# Substitutions at the interface of a minibinder and a UspA domain

The target was a UspA domain-containing protein from the Terrabacteria group, possibly a single domain of the full protein. The binder was an 82-residue minibinder.

Target sequence: MHVLVATDGTLDIDEAAKFAMALAGADGETTVATIVRIPRRLVQELRTQYGEQAGVTVDSDAEYVNSPSVDTTPPMGWPGDDKVIEQYLGNKRVEIARPVAEAIRALGGTVESIVREGEDVASDIISLCTEIDADVVVIGSHGHGAFQGLLGSTGAKLVRRSVVPVLVVR

Starting binder: GFIIKIYLIDKDGEEKEFEIYFNKKTDPKIIRRILEALVKNLKDGEVLILEDRNGNYVKFDAEDDPSEIELVLEEAEEEEEQ

In silico complex, binder last:
Amino acid sequence: MHVLVATDGTLDIDEAAKFAMALAGADGETTVATIVRIPRRLVQELRTQYGEQAGVTVDSDAEYVNSPSVDTTPPMGWPGDDKVIEQYLGNKRVEIARPVAEAIRALGGTVESIVREGEDVASDIISLCTEIDADVVVIGSHGHGAFQGLLGSTGAKLVRRSVVPVLVVR
Amino acid sequence: GFIIKIYLIDKDGEEKEFEIYFNKKTDPKIIRRILEALVKNLKDGEVLILEDRNGNYVKFDAEDDPSEIELVLEEAEEEEEQ
């Protein structure tokens, strides 16, 4: 059986790994995925912080719009927006998805960890299920800002829209 | 859809609670495969309890036959259709 574990970093690692192994079995496989939003403001904030470390000051307090020119000059040493995004996603995979994948591997499971950039996490998980031919999805009962004992907005959307069973880890 | 609550009690007596949500379009063969996999992968000393939304439950250990799950599923599906 192919198991998709979707985590935003709030998932109980050991419990999720135990159930993923039970579902996948000895001959099955697991994919651990995290879906990451990268809003335009995040890239701009990273560029600003990089410029401040290089001694370049950006005045963001001014309400002057008399010169709406965009400063397209990257800070010195800036690797480019695409490469920064790629590195940010890679770091999120290592930080969020990999610990769950390593817990599954420690139990003897066949597993890989991945990261995807996306804006609608539930839709992105559903699309990923189809892409990898997953038989079941494992999620946490709550995400960032969710109350304990209630599904987060992603989980509620997933339960309503998923064509595969959804296992919710408490 | 319907929900099955799952209680997994390990050899040390620690209980973990999970829920599986099945939508009505889920192929019953997939539902059976998932539940059979959970029973089949039980370790010595582990207990699995499957509970429906009415509080009816069945209990499995590592020595139990996964084929008994078919009877539970057939009963649950009949109730959903009524």

The site centred on the target strand V166 to V169, flanked by loop residues P165 and R170. Nearby lay the target helix carrying E15, F19, A22 and L23, along with M1, V136 and V159. The binder's second strand paired with the target strand through backbone hydrogen bonds, while its first helix laid I30, I34 and L38 against the neighbouring surface.

All structures and binding outcomes here were computed predictions, not measurements. Each variant was built from and compared with the best design so far, called the reference. Substituted positions always belong to the binder.

## The paired strand and its surroundings

The first variant, Y to H at position 21 with E to I at position 46, honestly looked like a wash in the prediction. On the second strand, histidine kept the backbone hydrogen bond to target V166 and the contact with target V159, but lost tyrosine's contact with target V168. Loop position 46 made no lasting contact with either side chain. The starting design remained the reference.

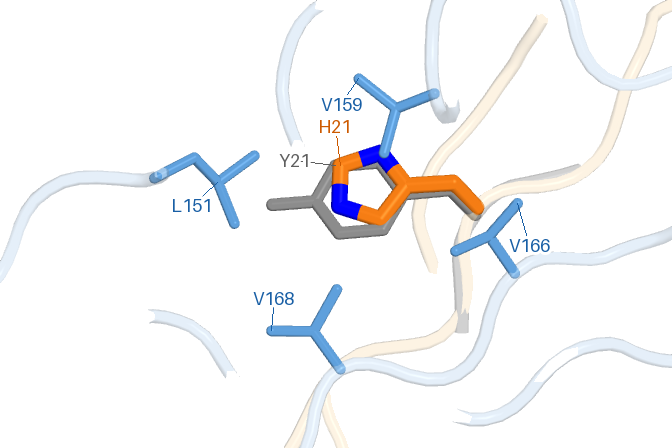
Y to H at position 21, with the old side chain gray, the new one orange, and target L151, V159, V166 and V168 blue. In every panel, a dashed line is a polar contact in that particular model; a bond that most other predictions lack is treated as absent in the text.

With Y to F at position 21, predicted affinity stayed level with the reference. Phenylalanine rested against target V159 and V168 as tyrosine had, and the backbone bond to target V166 persisted. The hydroxyl therefore seemed dispensable on this nonpolar patch. The substitution was not kept from this variant.

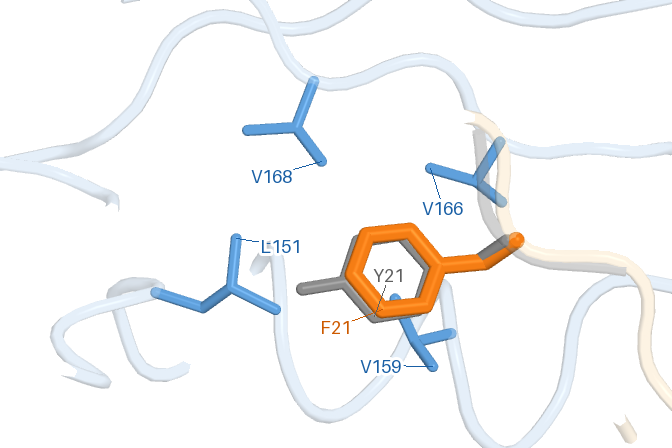
Y to F at position 21, beside target L151, V159, V166 and V168.

For A to L at position 37 with L to D at position 38, computed binding was much weaker. In the first helix, L38 had covered target F19, A22 and L23, while A37 only grazed the target. The variant could not be placed reliably, so its contacts were unknown. A carboxylate facing that hydrophobic patch was a plausible cause, but so was crowding by the larger residue at 37. Both substitutions were discarded.

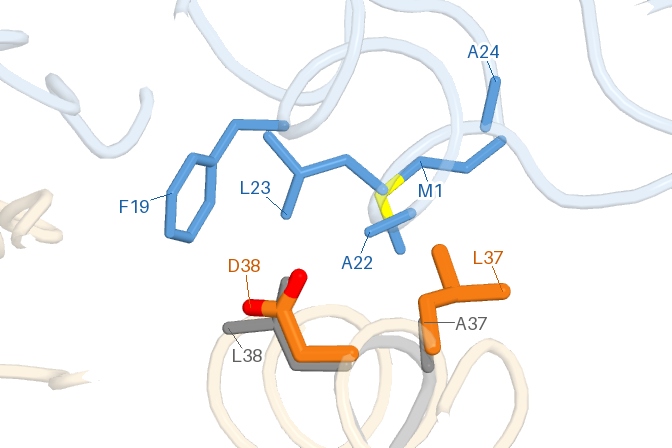
A to L at position 37 and L to D at position 38, overlaid on the reference pose near target M1, F19, A22 and L23.

E to L at position 19 appeared to make little difference to modelled binding. Glutamate had formed a salt bridge with target R170 and a backbone hydrogen bond with target V168. Leucine kept only the backbone bond, suggesting that this salt bridge contributed little, as is common for charge pairs exposed to water. The reference stood.

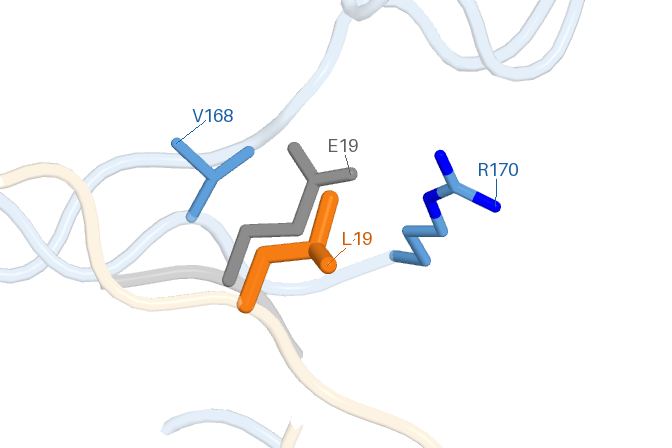
E to L at position 19, with target V168 and R170.

After I to E at position 20, predicted affinity fell below that of the reference. Isoleucine had lain against target L167, in the middle of the paired strand, and the variant gave no trustworthy bound arrangement. The likely cost was stripping water from a charged group in a nonpolar environment. Isoleucine stayed.

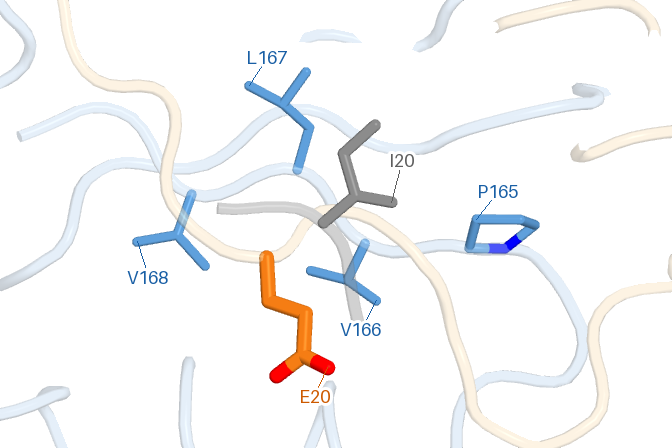
I to E at position 20, overlaid on the reference pose beside target P165, V166, L167 and V168.

Computed binding was essentially unaltered by E to I at position 17 with E to D at position 46. Isoleucine settled against target R170, which the strand's glutamate had only brushed, and position 46 again had no steady partner. The closer contact brought no evident benefit, and neither substitution was adopted.

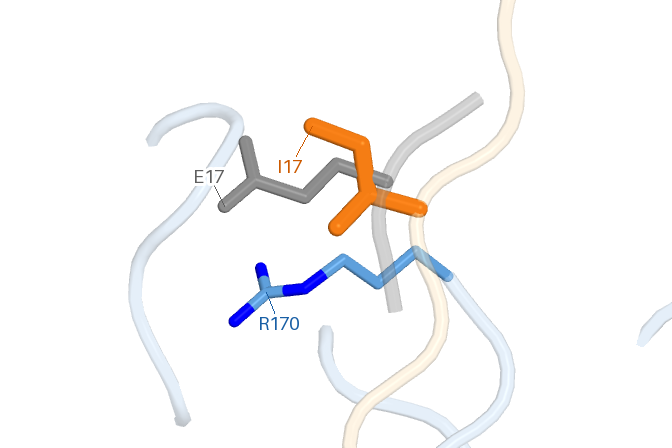
E to I at position 17 near target R170, with the old binder laid onto the new pose.

E to Y at position 46 also looked like a wash in the model. Neither residue held a stable contact with the target, which probably explained why aliphatic, acidic and aromatic replacements had all been tolerated in this loop. Glutamate was retained.

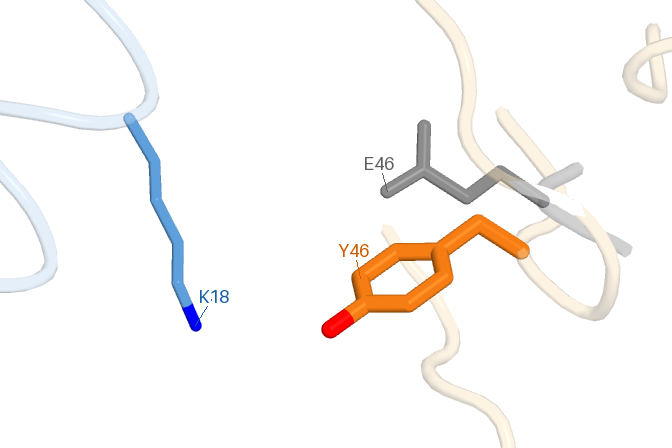
E to Y at position 46, with target K18.

## Side chains along the centre of the strand

With I to F at position 20, the reference's predicted affinity was retained. Isoleucine had touched target L167, whereas the ring also reached target L23, V136, P165 and V166. The contacts did not explain why this wider reach gained nothing, and the reference was unchanged.

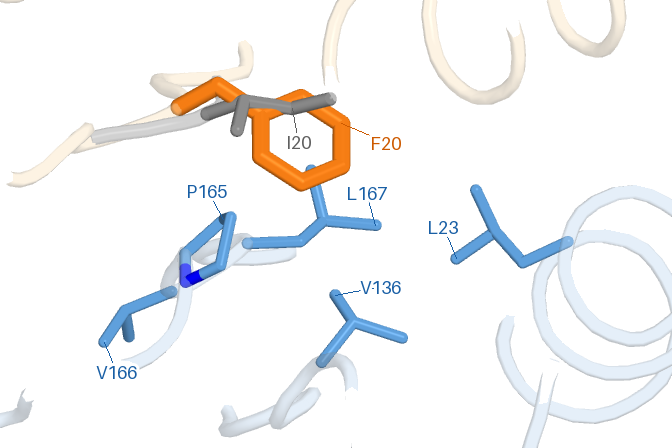
I to F at position 20, among target L23, V136, P165, V166 and L167.

For I to L at position 20, computed binding was much tighter. Leucine met target L167 just as isoleucine had, and binder I31 in the first helix gained a contact with target P165. The two isomers differ in where they branch, so leucine may have let strand and helix settle more favourably. Taken with the glutamate and phenylalanine results, this suggested a nonpolar position where shape mattered more than size. This variant became the reference.

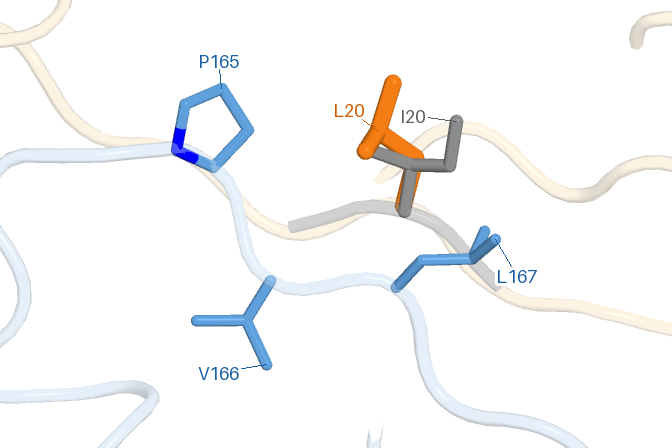
I to L at position 20, beside target P165, V166 and L167.

F to L at position 18 with Y to F at position 21 looked like a large improvement in predicted binding. In the reference, binder F18 touched target F19 and V169; leucine kept these and reached target L167 too. Position 21 kept its contacts, and binder K16 gained a hydrogen bond to the backbone of target R170.

A flexible aliphatic side chain may have fitted between the target's helix and strand better than a flat ring. Phenylalanine at 21 had been neutral alone, which pointed toward position 18, but that test predated L20, so the credit could not be assigned firmly. Both substitutions joined L20 in the new reference.

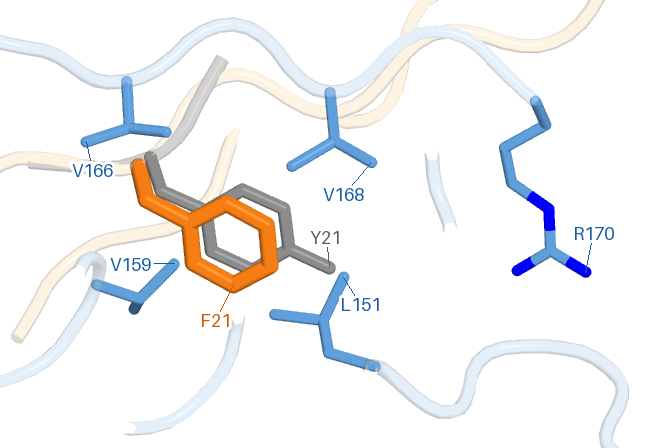
Y to F at position 21, with target L151, V159, V166, V168 and R170.

## The helices and the start of the strand

After K to L at position 29 with S to A at position 67, predicted affinity matched the reference. These positions, in the first and second helices respectively, had no persistent target contact before or after. The added hydrophobicity apparently had nothing on the target to engage, and the pair was set aside.

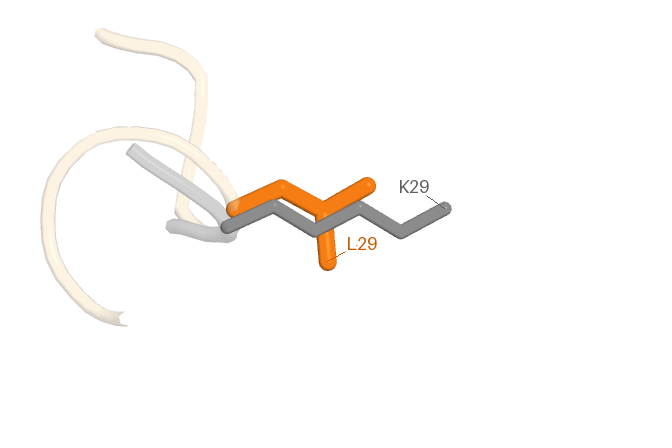
K to L at position 29, with no target residue close enough to draw.

Computed binding was far weaker for K to T at position 16 with L to N at position 20. Binder K16 had lain along target E15, F19 and R170, forming a salt bridge to the first and a hydrogen bond to the backbone of the last. Binder L20 had covered target L167. No dependable complex emerged for the variant. Threonine lacks lysine's reach and charge, and asparagine would put a polar amide where glutamate had already fared poorly, so either could have been responsible. Neither was kept.

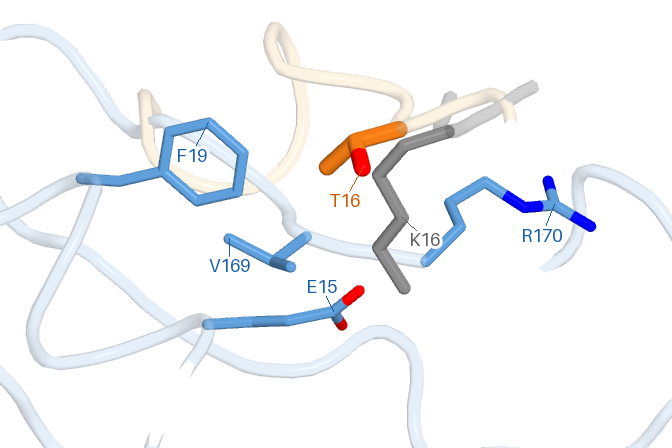
K to T at position 16, overlaid on the reference pose near target E15, F19, V169 and R170.

I to V at position 31 with R to S at position 33 came out about even in the prediction. The shorter valine drew back from target P165, while serine still met target M1. Binder T26 gained a hydrogen bond to the backbone of target V163, and binder I30 reached target D135. These small shifts may have offset one another, and the reference stood.

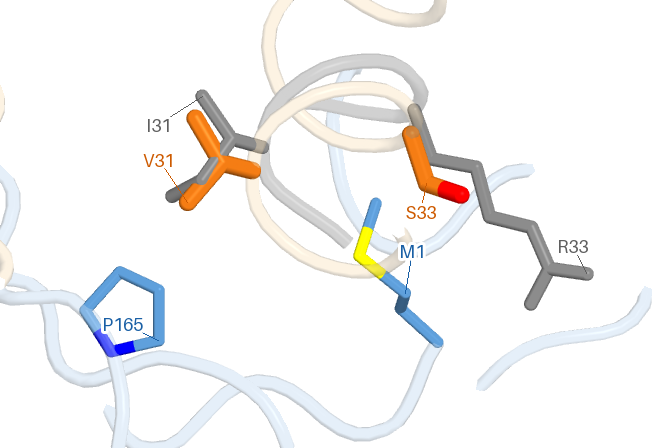
I to V at position 31 and R to S at position 33, with target M1 and P165.

With G to D at position 1 and A to G at position 37, expected affinity held steady. The new N-terminal aspartate skimmed target V159, where glycine had made no regular contact. In the helix, alanine's contact with target L23 gave way to a glancing one with target A22. The methyl group at 37 thus seemed inessential. The variant was not carried forward.

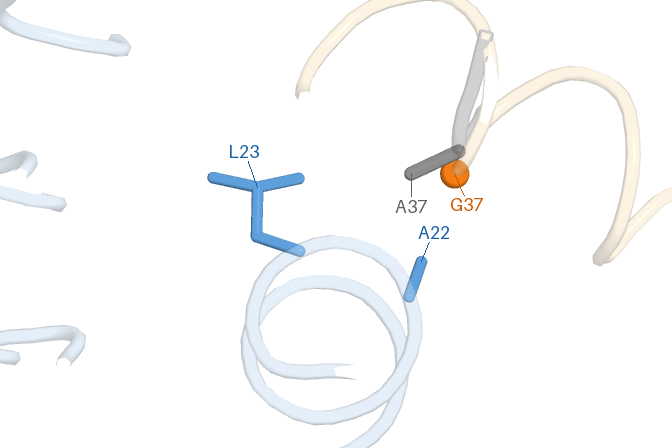
A to G at position 37, beside target A22 and L23.

For R to S at position 33 alone, computed binding was about the same. Arginine had leaned on target M1, which serine scarcely reached this time. Both variants carrying S33 therefore suggested that this helix position needed neither length nor charge. Arginine remained in the reference.

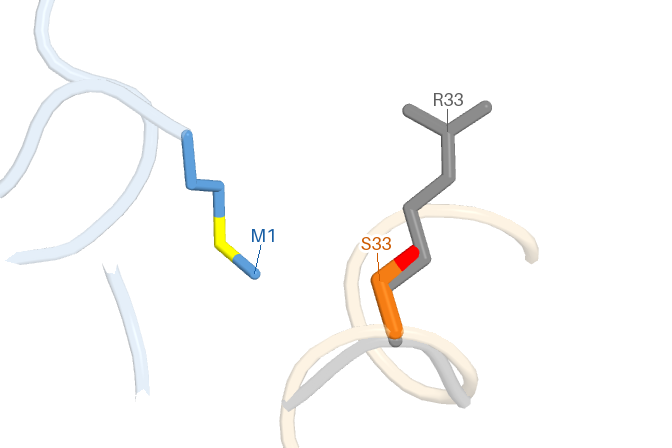
R to S at position 33, with target M1.

## The flanks of the paired strand

F to V at position 21 with F to N at position 22 looked like a step backward in predicted binding. Valine preserved the backbone bond to target V166 and the contact with target V159, but missed target V168. Asparagine gave up the ring's contact with target P165. Histidine at 21 had lost the same valine contact without penalty in an earlier background, hinting that position 22 mattered, although no variant isolated it. Both rings were kept.

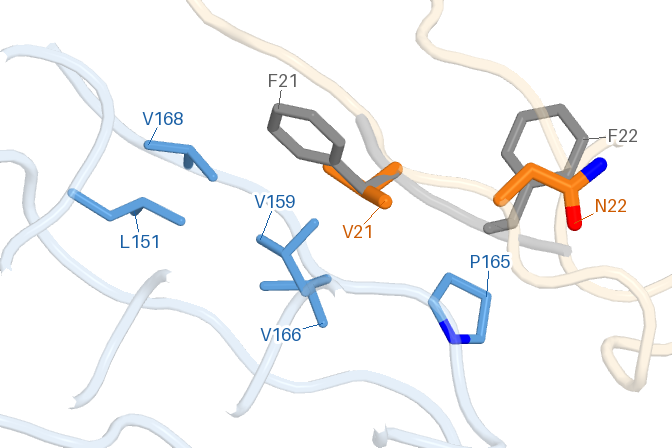
F to V at position 21 and F to N at position 22, near target V159, P165, V166 and V168.

After L to I at position 18, predicted affinity was lower than in the reference. Isoleucine still touched target F19 and L167 but lost target V169, and a new contact between binder L38 and target F19 did not make up the difference. Branching next to the backbone probably limited its reach. Of the residues tried here alongside L20, only leucine spanned the whole patch, and it stayed.

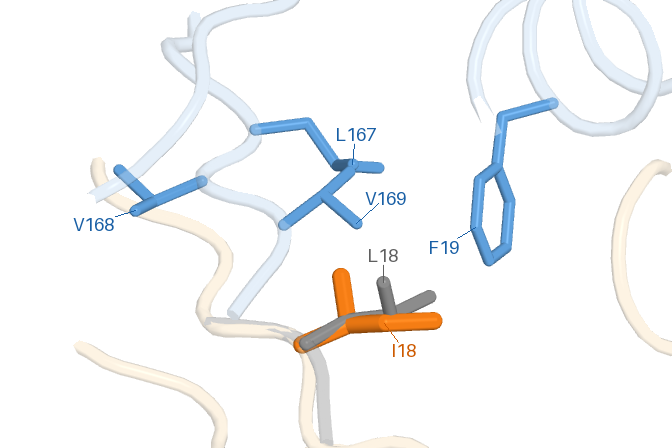
L to I at position 18, among target F19, L167, V168 and V169.

Computed binding was weaker for K to M at position 16 with E to P at position 17. Methionine stayed against target E15 and F19 but lost the salt bridge and the hydrogen bond to the backbone of target R170. Proline still touched that arginine, without the backbone hydrogen bond and salt bridge that E17 made in this reference. Binder L18 also lost target L167. Methionine has no charge and proline no backbone NH, so together they may have loosened this end of the strand. The pair was rejected.

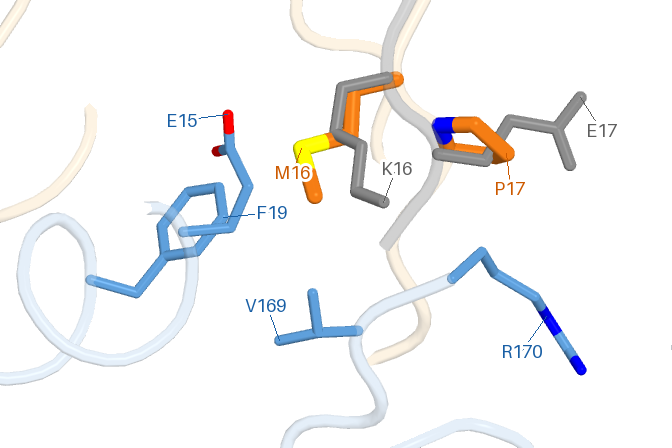
K to M at position 16 and E to P at position 17, with target E15, F19, V169 and R170.

## The interface as a whole

The best design carried F to L at position 18, I to L at position 20 and Y to F at position 21. Its predicted binding was far better than that of the start, and its interface was modelled with confidence.

Final binder: GFIIKIYLIDKDGEEKELELFFNKKTDPKIIRRILEALVKNLKDGEVLILEDRNGNYVKFDAEDDPSEIELVLEEAEEEEEQ

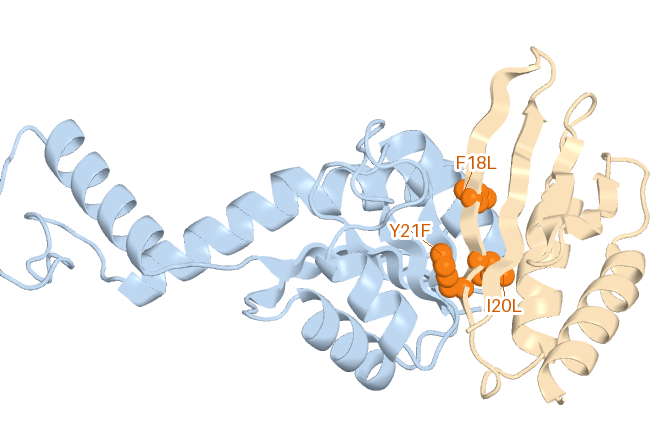
The whole final complex, with the target pale blue, the binder pale orange and the side chains that differ from the start as orange spheres.

The predictions favoured a binder strand whose backbone at positions 17, 19 and 21 paired with target R170, V168 and V166. Along it they preferred leucine at 18, spanning target F19, L167 and V169, and leucine at 20, against target L167. Aromatic rings suited 21 and 22, over target V159, V168 and P165. Lysine suited 16, beside target E15, although the evidence for 16 and 22 came only from paired substitutions.

The binder's first helix added a nonpolar face, with I30, I31 and I34 around target P165, and I34 and L38 on target L23. Binder positions 19, 29, 33 and 67 tolerated the changes tried. So did 46, though its salt bridge to target K18 in the final model was never tested.

The predictions argued against charged or polar residues at 20 and against isoleucine in place of leucine at 18 or 20. With less certainty, they also disfavoured aspartate at 38, proline at 17, and removing the charge at 16 or the rings at 21 and 22. Overall, they favoured intact strand pairing backed by well-fitting nonpolar side chains, and gave no reward for extra bulk alone.